# Minibinder substitutions against coenzyme PQQ synthesis protein D

Target, bacterial coenzyme PQQ synthesis protein D: MEITQYLIKNDDVLFTSMGEDAVLLHVNRGDYYSLNKVGARLWILTDGSKSIADLAGLITEEFEITREAAEKDILELAEQLVSEGLVKVAESPEDDKPAEGSA

Starting binder, 76 residues: RDYLYFVIYRPTQDDDGITIEFEIIGKASEEEKEEIERFSYSIAEFLKKNAKKFYKNNPEGRIALFEAFKEYMKNQ

The predicted pose of the binder on its target:
Amino acid sequence: MEITQYLIKNDDVLFTSMGEDAVLLHVNRGDYYSLNKVGARLWILTDGSKSIADLAGLITEEFEITREAAEKDILELAEQLVSEGLVKVAESPEDDKPAEGSA
Amino acid sequence: RDYLYFVIYRPTQDDDGITIEFEIIGKASEEEKEEIERFSYSIAEFLKKNAKKFYKNNPEGRIALFEAFKEYMKNQ
């Protein structure tokens, strides 16, 4: 997995905020997940238009973390999110395609 | 520095009980690990009391259960 790649949320994942943290449910698998405040913000920022590198940059603006550490932490999380079927990886942003919700 | 962590909660049924096995990905403090463990017990207790009402083995039931979970956590 490379920082130039993009994360696309699985449509079958439900989200709720719990304070600064987040909870996810995979509707089809029935597993629960939590993300701490940094991970929760990352999930919110993940809209298909941003690469992992872009996400790391935005995270360094809001939290006390170096760019290098953010890239490392986000890559590790992204591999686990893919493994759990919560996201998939794309080589280009979805904004190269018609936005599904803009019509 | 701020750390990112992700927790996987896997419910398992055994002898009419529900237990949660959890796995932490990333780095959590000892205080955060204690909070995660308490949260896992809260999920287990919620599921034990509510899963049968919501037909937990299908997507519609899981959506309804998650909505109930959100309300449960607001009232804690």

## The site

The binder's first strand paired with target residues Y32 to N36, and its N-terminal loop lay against target helices and the F63–I65 loop. Its second helix covered a sheet surface including target L14, T16, M18 and V23. All structures and binding effects described here were computed, not measured.

Each trial modified the parent sequence, meaning the best design up to that point. Substitutions always refer to the binder.

## Trial 1: F6P, F69T

F6P with F69T appeared to impair predicted binding severely. Binder F6 had filled a largely hydrophobic pocket including target L35, L77, L81 and L86, while binder F69 had covered target M18 and Y32. The variant could not be placed reliably, so its contacts are unknown. Both rings were removed, and proline may also have distorted the strand.

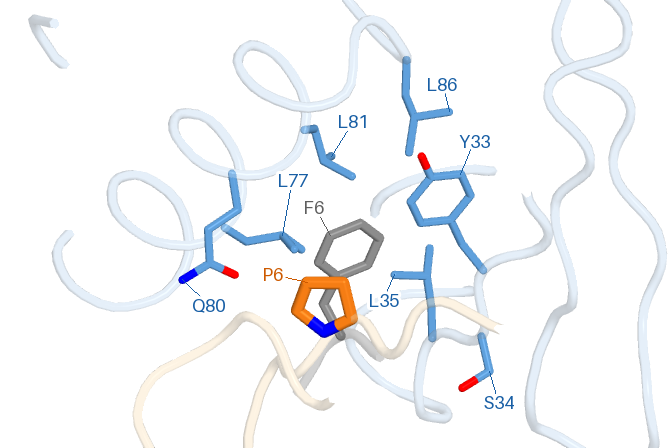
F6P near target Y33, L35, L77 and L81, with the old side chain gray, the new one orange and target residues blue. Each close-up shows one of several predicted models, with close polar atoms joined by dashes; some don't hold up in repeat predictions, and the text doesn't count them.

## Trial 2: D2I, I8Y, F39Y

With D2I, I8Y and F39Y present, the modelled hold on the target loosened greatly. Binder I2 kept the backbone pairing with target E64 but lacked aspartate's additional hydrogen bond to that backbone. Binder Y8 traded target E84 for D31, and binder Y39 left target M18 and V23. Any of these could have contributed.

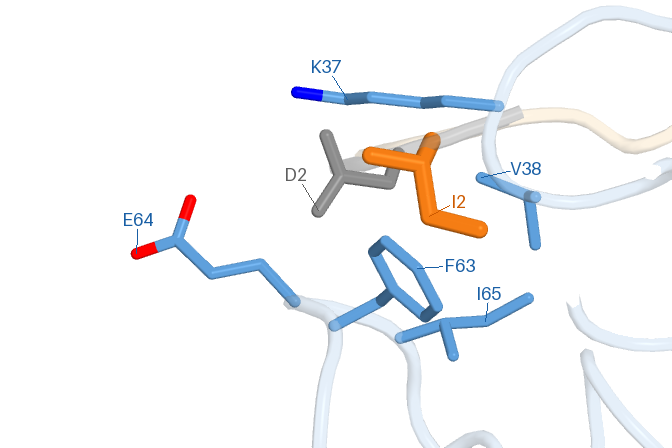
D2I beside target V38, F63, E64 and I65.

## Trial 3: V7I, L65A

The V7I, L65A variant had weaker predicted binding than the parent sequence. Binder I7 kept its backbone hydrogen bond to target S34 and added side-chain contact, while binder position 65 still only grazed target Y32. Apart from binder F6 losing target E84, the contacts offered little explanation.

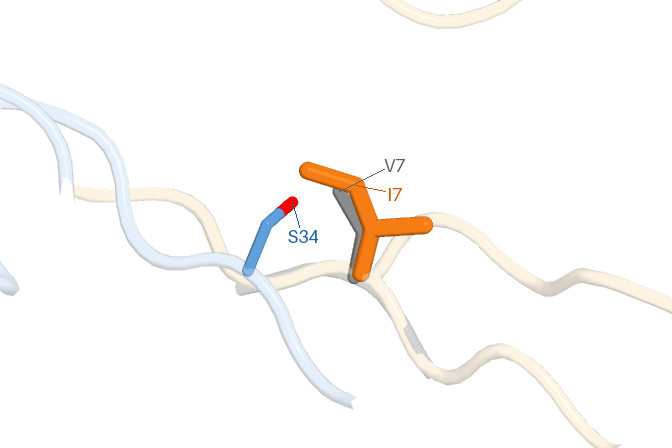
V7I beside target S34.

## Trial 4: I63Y, L65F

The computed affinity of the I63Y, L65F variant sank below that of the parent sequence. Binder Y63 kept target L14 but lost V27, while binder F65 gained contact with target Y32. The larger rings may have fitted poorly, though neither was tested alone.

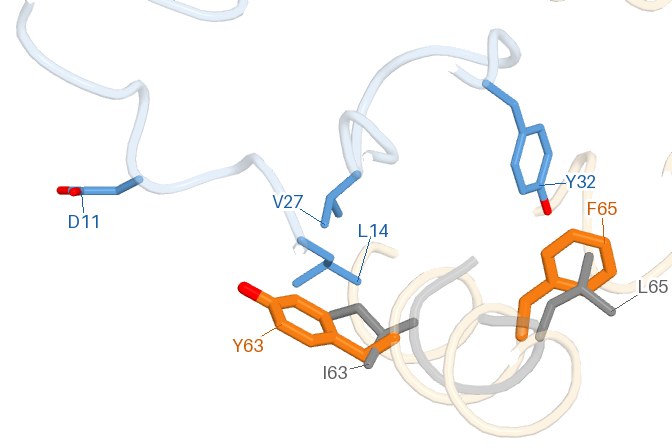
I63Y and L65F with target L14, V27 and Y32.

## Trial 5: Y3F, Y5R, F66L

Y3F, Y5R and F66L versus the parent sequence gave the parent the predicted advantage. Binder positions 3 and 5 kept their backbone hydrogen bonds to target N36. Binder L66 still reached target L14, T16 and L25 but lost F15, V23 and Y32, suggesting that leucine was too small for this broad patch.

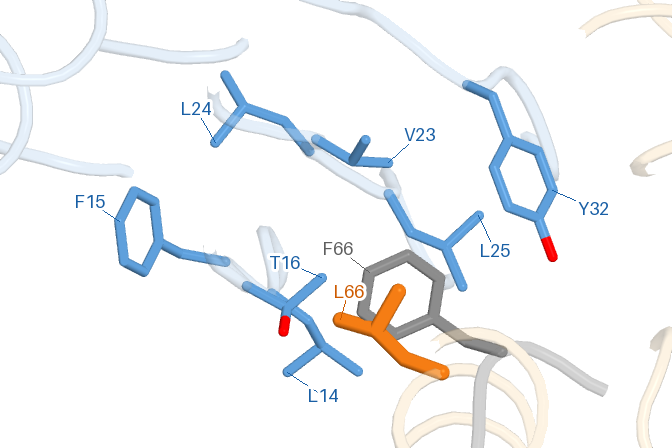
F66L against target L14, F15, T16, V23, L25 and Y32.

## Trial 6: R1Q, F6Y, F69Y

Benchmarked against the parent sequence, the R1Q, F6Y, F69Y variant ranked far lower for predicted binding. Neutral Q1 lost the binder's salt bridge to target D73. Binder Y6 lost target Y33, L81, E84 and L86, perhaps because its hydroxyl suited the leucine-rich pocket poorly. Binder Y69 exchanged target Y32 for V23.

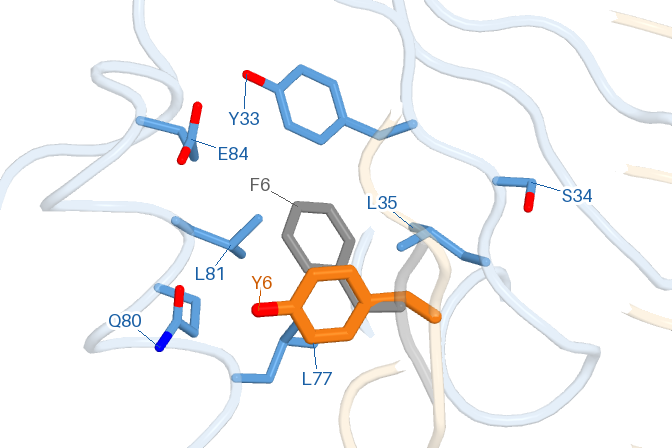
F6Y among target Y33, L35, L77, Q80, L81 and E84.

## Trial 7: L4M, Y9F, P11I

L4M, Y9F and P11I together appeared to improve modelled binding. Binder M4 exchanged target G39 for I74, and binder F9 gave up tyrosine's hydrogen bond to target S34. Where proline had made little contact, binder I11 formed a backbone hydrogen bond to target D31 and leaned on Y32.

Replacing proline frees a backbone NH, which may have helped extend the strand's contacts, but no substitution was isolated. All three were carried forward into the new parent sequence.

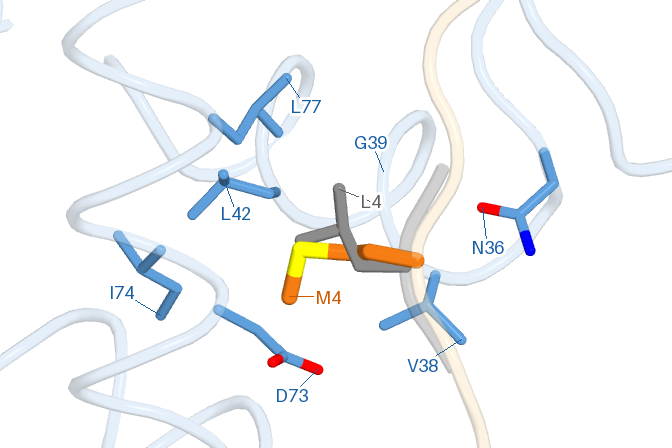
L4M among target V38, G39, D73, I74 and L77.

## Trial 8: D2G, Y5T, F69W

Once D2G, Y5T and F69W were introduced, the predicted grip slackened sharply. Binder G2 lost the hydrogen bonds to target E64, and binder T5 lost its backbone pairing with target N36. Binder W69 gained target T16 and V23 but left Y32. Binder F6 also lost target Y33 and L81, suggesting that the N-terminal segment was less well seated.

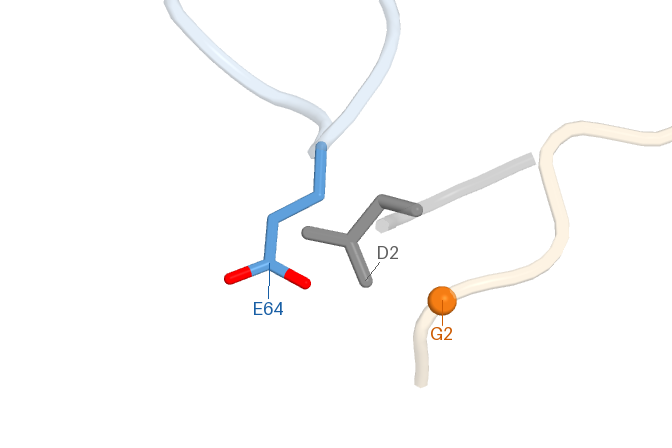
D2G near target E64, with the old binder laid onto the new pose.

## Trial 9: D2N, F9M

For the D2N, F9M variant, computed binding was much weaker than for the parent sequence. The pose shifted, and binder M9 paired with target S34 instead of Y32, consistent with a slipped strand. Binder N2 only brushed target E64, and binder R1 lost its salt bridge to target D73. Either substitution could have caused the shift.

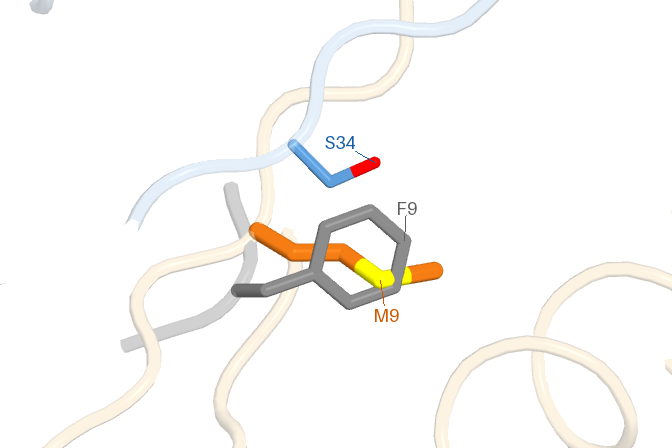
F9M near target S34, with the old binder laid onto the new pose.

## Trial 10: I8T, K70A

The I8T, K70A variant's predicted affinity rose above that of the parent sequence. Binder T8 kept target Y33 and dropped E84, so a hydrophobic side chain no longer pressed against that acid. Binder A70 still touched target T16, and the shorter residue perhaps made room for binder K74's new hydrogen bond to the same threonine. The gain could not be divided between the substitutions, and both entered the parent sequence.

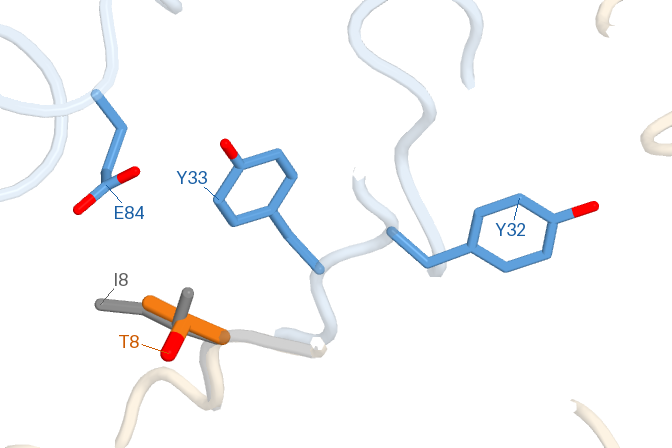
I8T near target Y32, Y33 and E84.

## Trial 11: Y5A, K56D, P59K

Y5A, K56D and P59K versus the parent sequence left the parent far ahead in predicted binding. Binder A5 kept its contacts with target N36, binder position 56 had no lasting contact before or after, and binder K59 gained target V27. The damage may have been indirect, since binder R10 lost its salt bridge to target D31 and binder K27 approached the like-charged target K72.

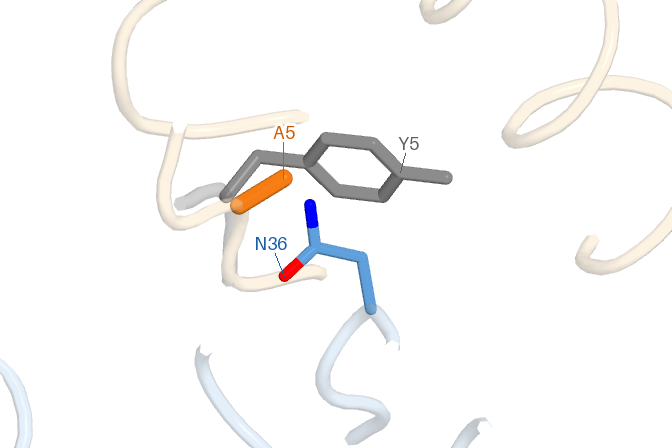
Y5A beside target N36.

## Trial 12: Y5A, F6M

Set against the parent sequence, the Y5A, F6M variant ranked lower for computed binding. Binder A5 again held target N36, but binder M6 lost target L81, E84 and L86. Further along the strand, binder I11 lost its hydrogen bond to target D31, suggesting a looser fit beyond the altered positions.

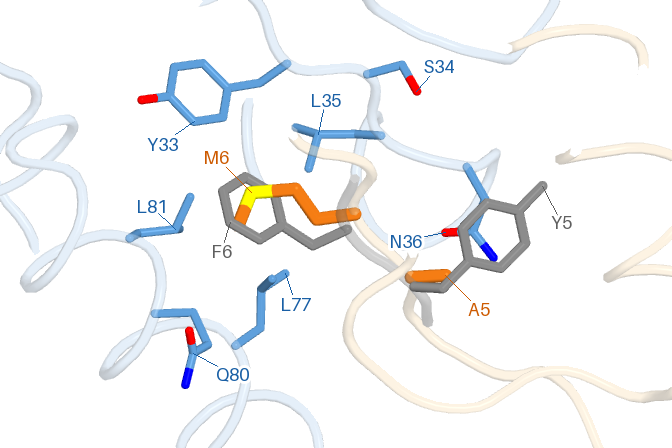
F6M and Y5A with target Y33, L35, N36, L77 and L81.

## Trial 13: Y5R, I63E

Y5R with I63E appeared to have little effect on predicted binding, and the parent sequence was retained. Binder R5 preserved the contacts with target N36. Binder E63 kept target L14 and lost V27, so that loss alone probably did not explain trial 4. Tolerance of Y5R here also made F66L the likelier cause in trial 5.

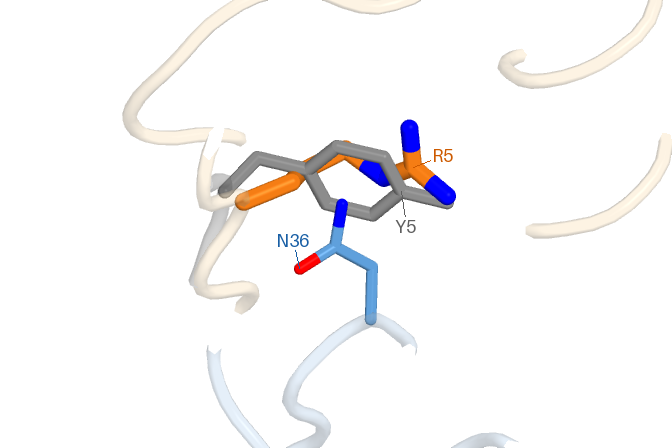
Y5R beside target N36.

## Trial 14: Y5A, F6M, P59K

With Y5A, F6M and P59K in place, the modelled hold loosened. As in trial 12, binder M6 fell short of target L81 and L86, and binder I11 lost its hydrogen bond to target D31. Binder K59 added contact with target V27, which did not rescue the combination.

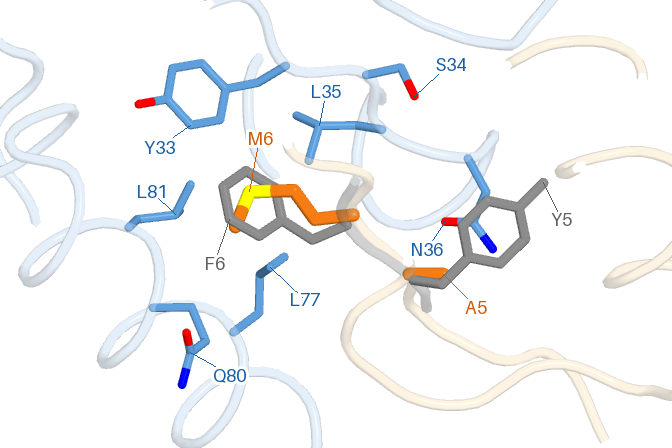
F6M and Y5A near target Y33, L35, N36, Q80 and L81.

## Trial 15: F6I, I11N

The F6I, I11N variant was predicted to bind much more weakly than the parent sequence. Binder I6 missed target L81, E84 and L86, plausibly because a short, branched side chain could not reach across the pocket. Binder N11 lost both the hydrogen bond to target D31 and the contact with Y32, so the strand had lost support at either end.

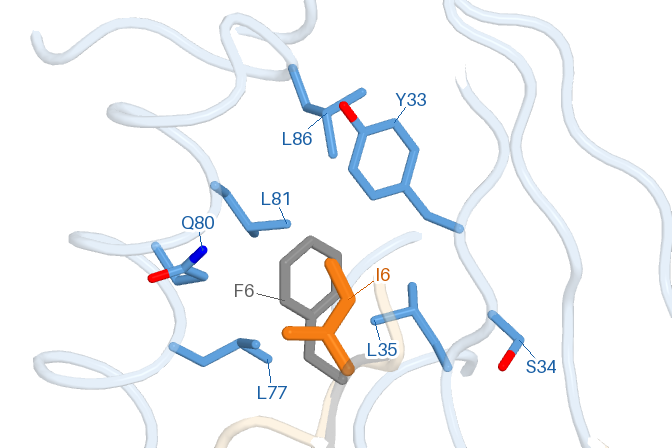
F6I among target Y33, L35, L77, L81 and L86.

## Trial 16: D2E, F6M

The D2E, F6M variant's computed affinity stayed about level with that of the parent sequence, which remained unchanged. Binder E2 retained its negative charge, its contact with target F63 and its backbone pairing with E64, though not aspartate's additional hydrogen bond. Binder M6 reached target L81 this time. Methionine could apparently serve here, which pointed to Y5A, or its combination with F6M, in trials 12 and 14.

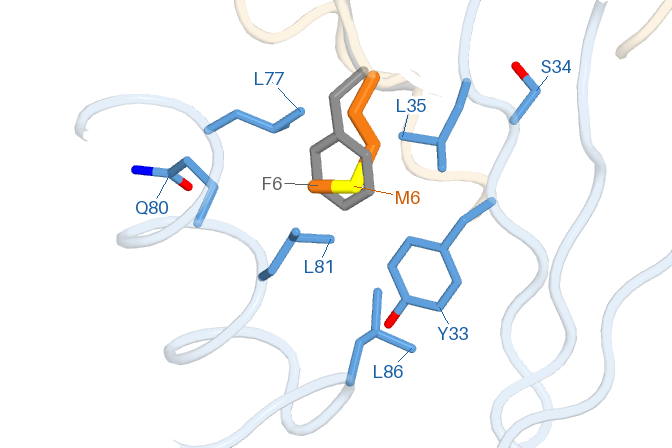
F6M among target Y33, L35, L77, Q80 and L81.

## Trial 17: D2N, P59K, M73V

D2N, P59K and M73V versus the parent sequence gave the parent a large predicted advantage. Binder N2 left target F63 and E64 and merely skimmed D73, while binder R1 lost target I65 and A69. Binder K59 reached target V27, and binder V73 kept target M18. As in trial 9, asparagine coincided with a displaced N-terminus, suggesting that the acid helped position it.

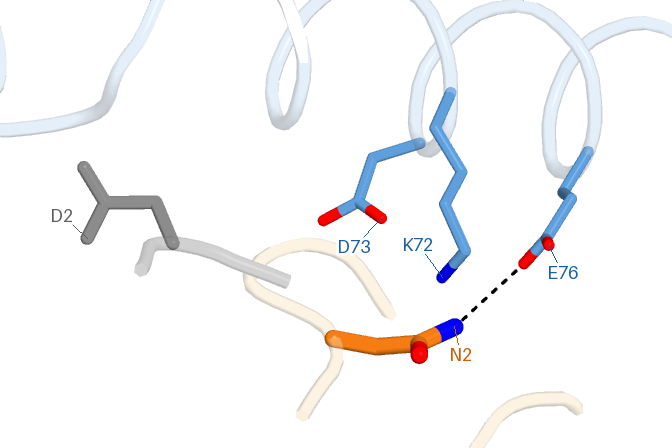
D2N near target K72, D73 and E76, with the old binder laid onto the new pose.

## Trial 18: R1A, L47V, I63W

Compared with the parent sequence, the R1A, L47V, I63W variant ranked far lower for modelled binding. Binder A1 lost the salt bridge to target D73, echoing trial 6. Binder V47 gave up a marginal contact with target Y32, and binder W63 kept target L14 but lost V27. Hydrogen bonds from binder Y55 to target G30 and binder K74 to target T16 also disappeared, so the cause may have been spread out.

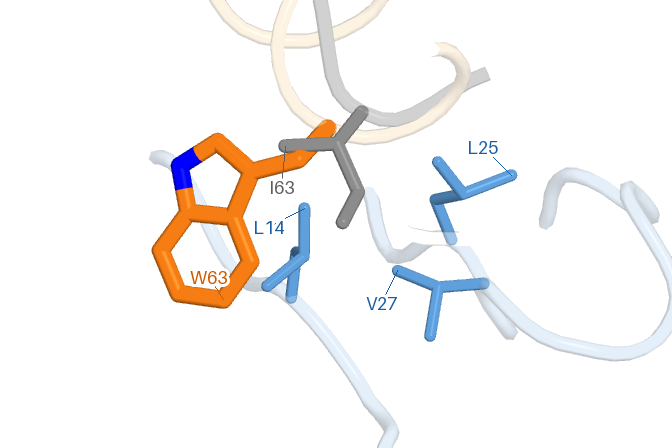
I63W beside target L14, L25 and V27.

## The final design

The best design came from trial 10 and carried L4M, I8T, Y9F, P11I and K70A. It was predicted to bind better than the starting binder, with a confidently modelled interface.

Final sequence: RDYMYFVTFRITQDDDGITIEFEIIGKASEEEKEEIERFSYSIAEFLKKNAKKFYKNNPEGRIALFEAFAEYMKNQ

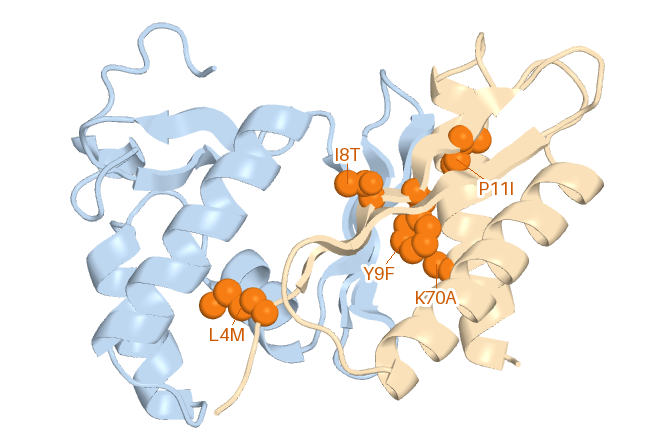
The final complex, with the target pale blue, the binder pale orange and side chains that differ from the start as orange spheres.

## What this target wants from a binder

The predictions favored a binder strand paired along target D31 to N36, with phenylalanine at binder position 6 filling the leucine-rich pocket. Methionine there was tolerated in one combination, whereas variants with proline, tyrosine or isoleucine fared much worse. The preferred strand also had a long side chain at position 5 (tyrosine or arginine), threonine at 8, an aromatic at 9 and isoleucine at 11.

At the binder's N-terminus, the models favored arginine at position 1 opposite target D73, an acid at 2 beside the target's E64 backbone, and methionine at 4 against target V38 and I74. On the second helix, they favored phenylalanines at 66 and 69 over the target's sheet and alanine at 70 beside target T16.

Because substitutions were always tested in groups, each preference remains an inference. With that caveat, the predictions argued against removing the binder's charges at 1 or 2, shrinking 5 or 66, or placing a bulky aromatic at 63.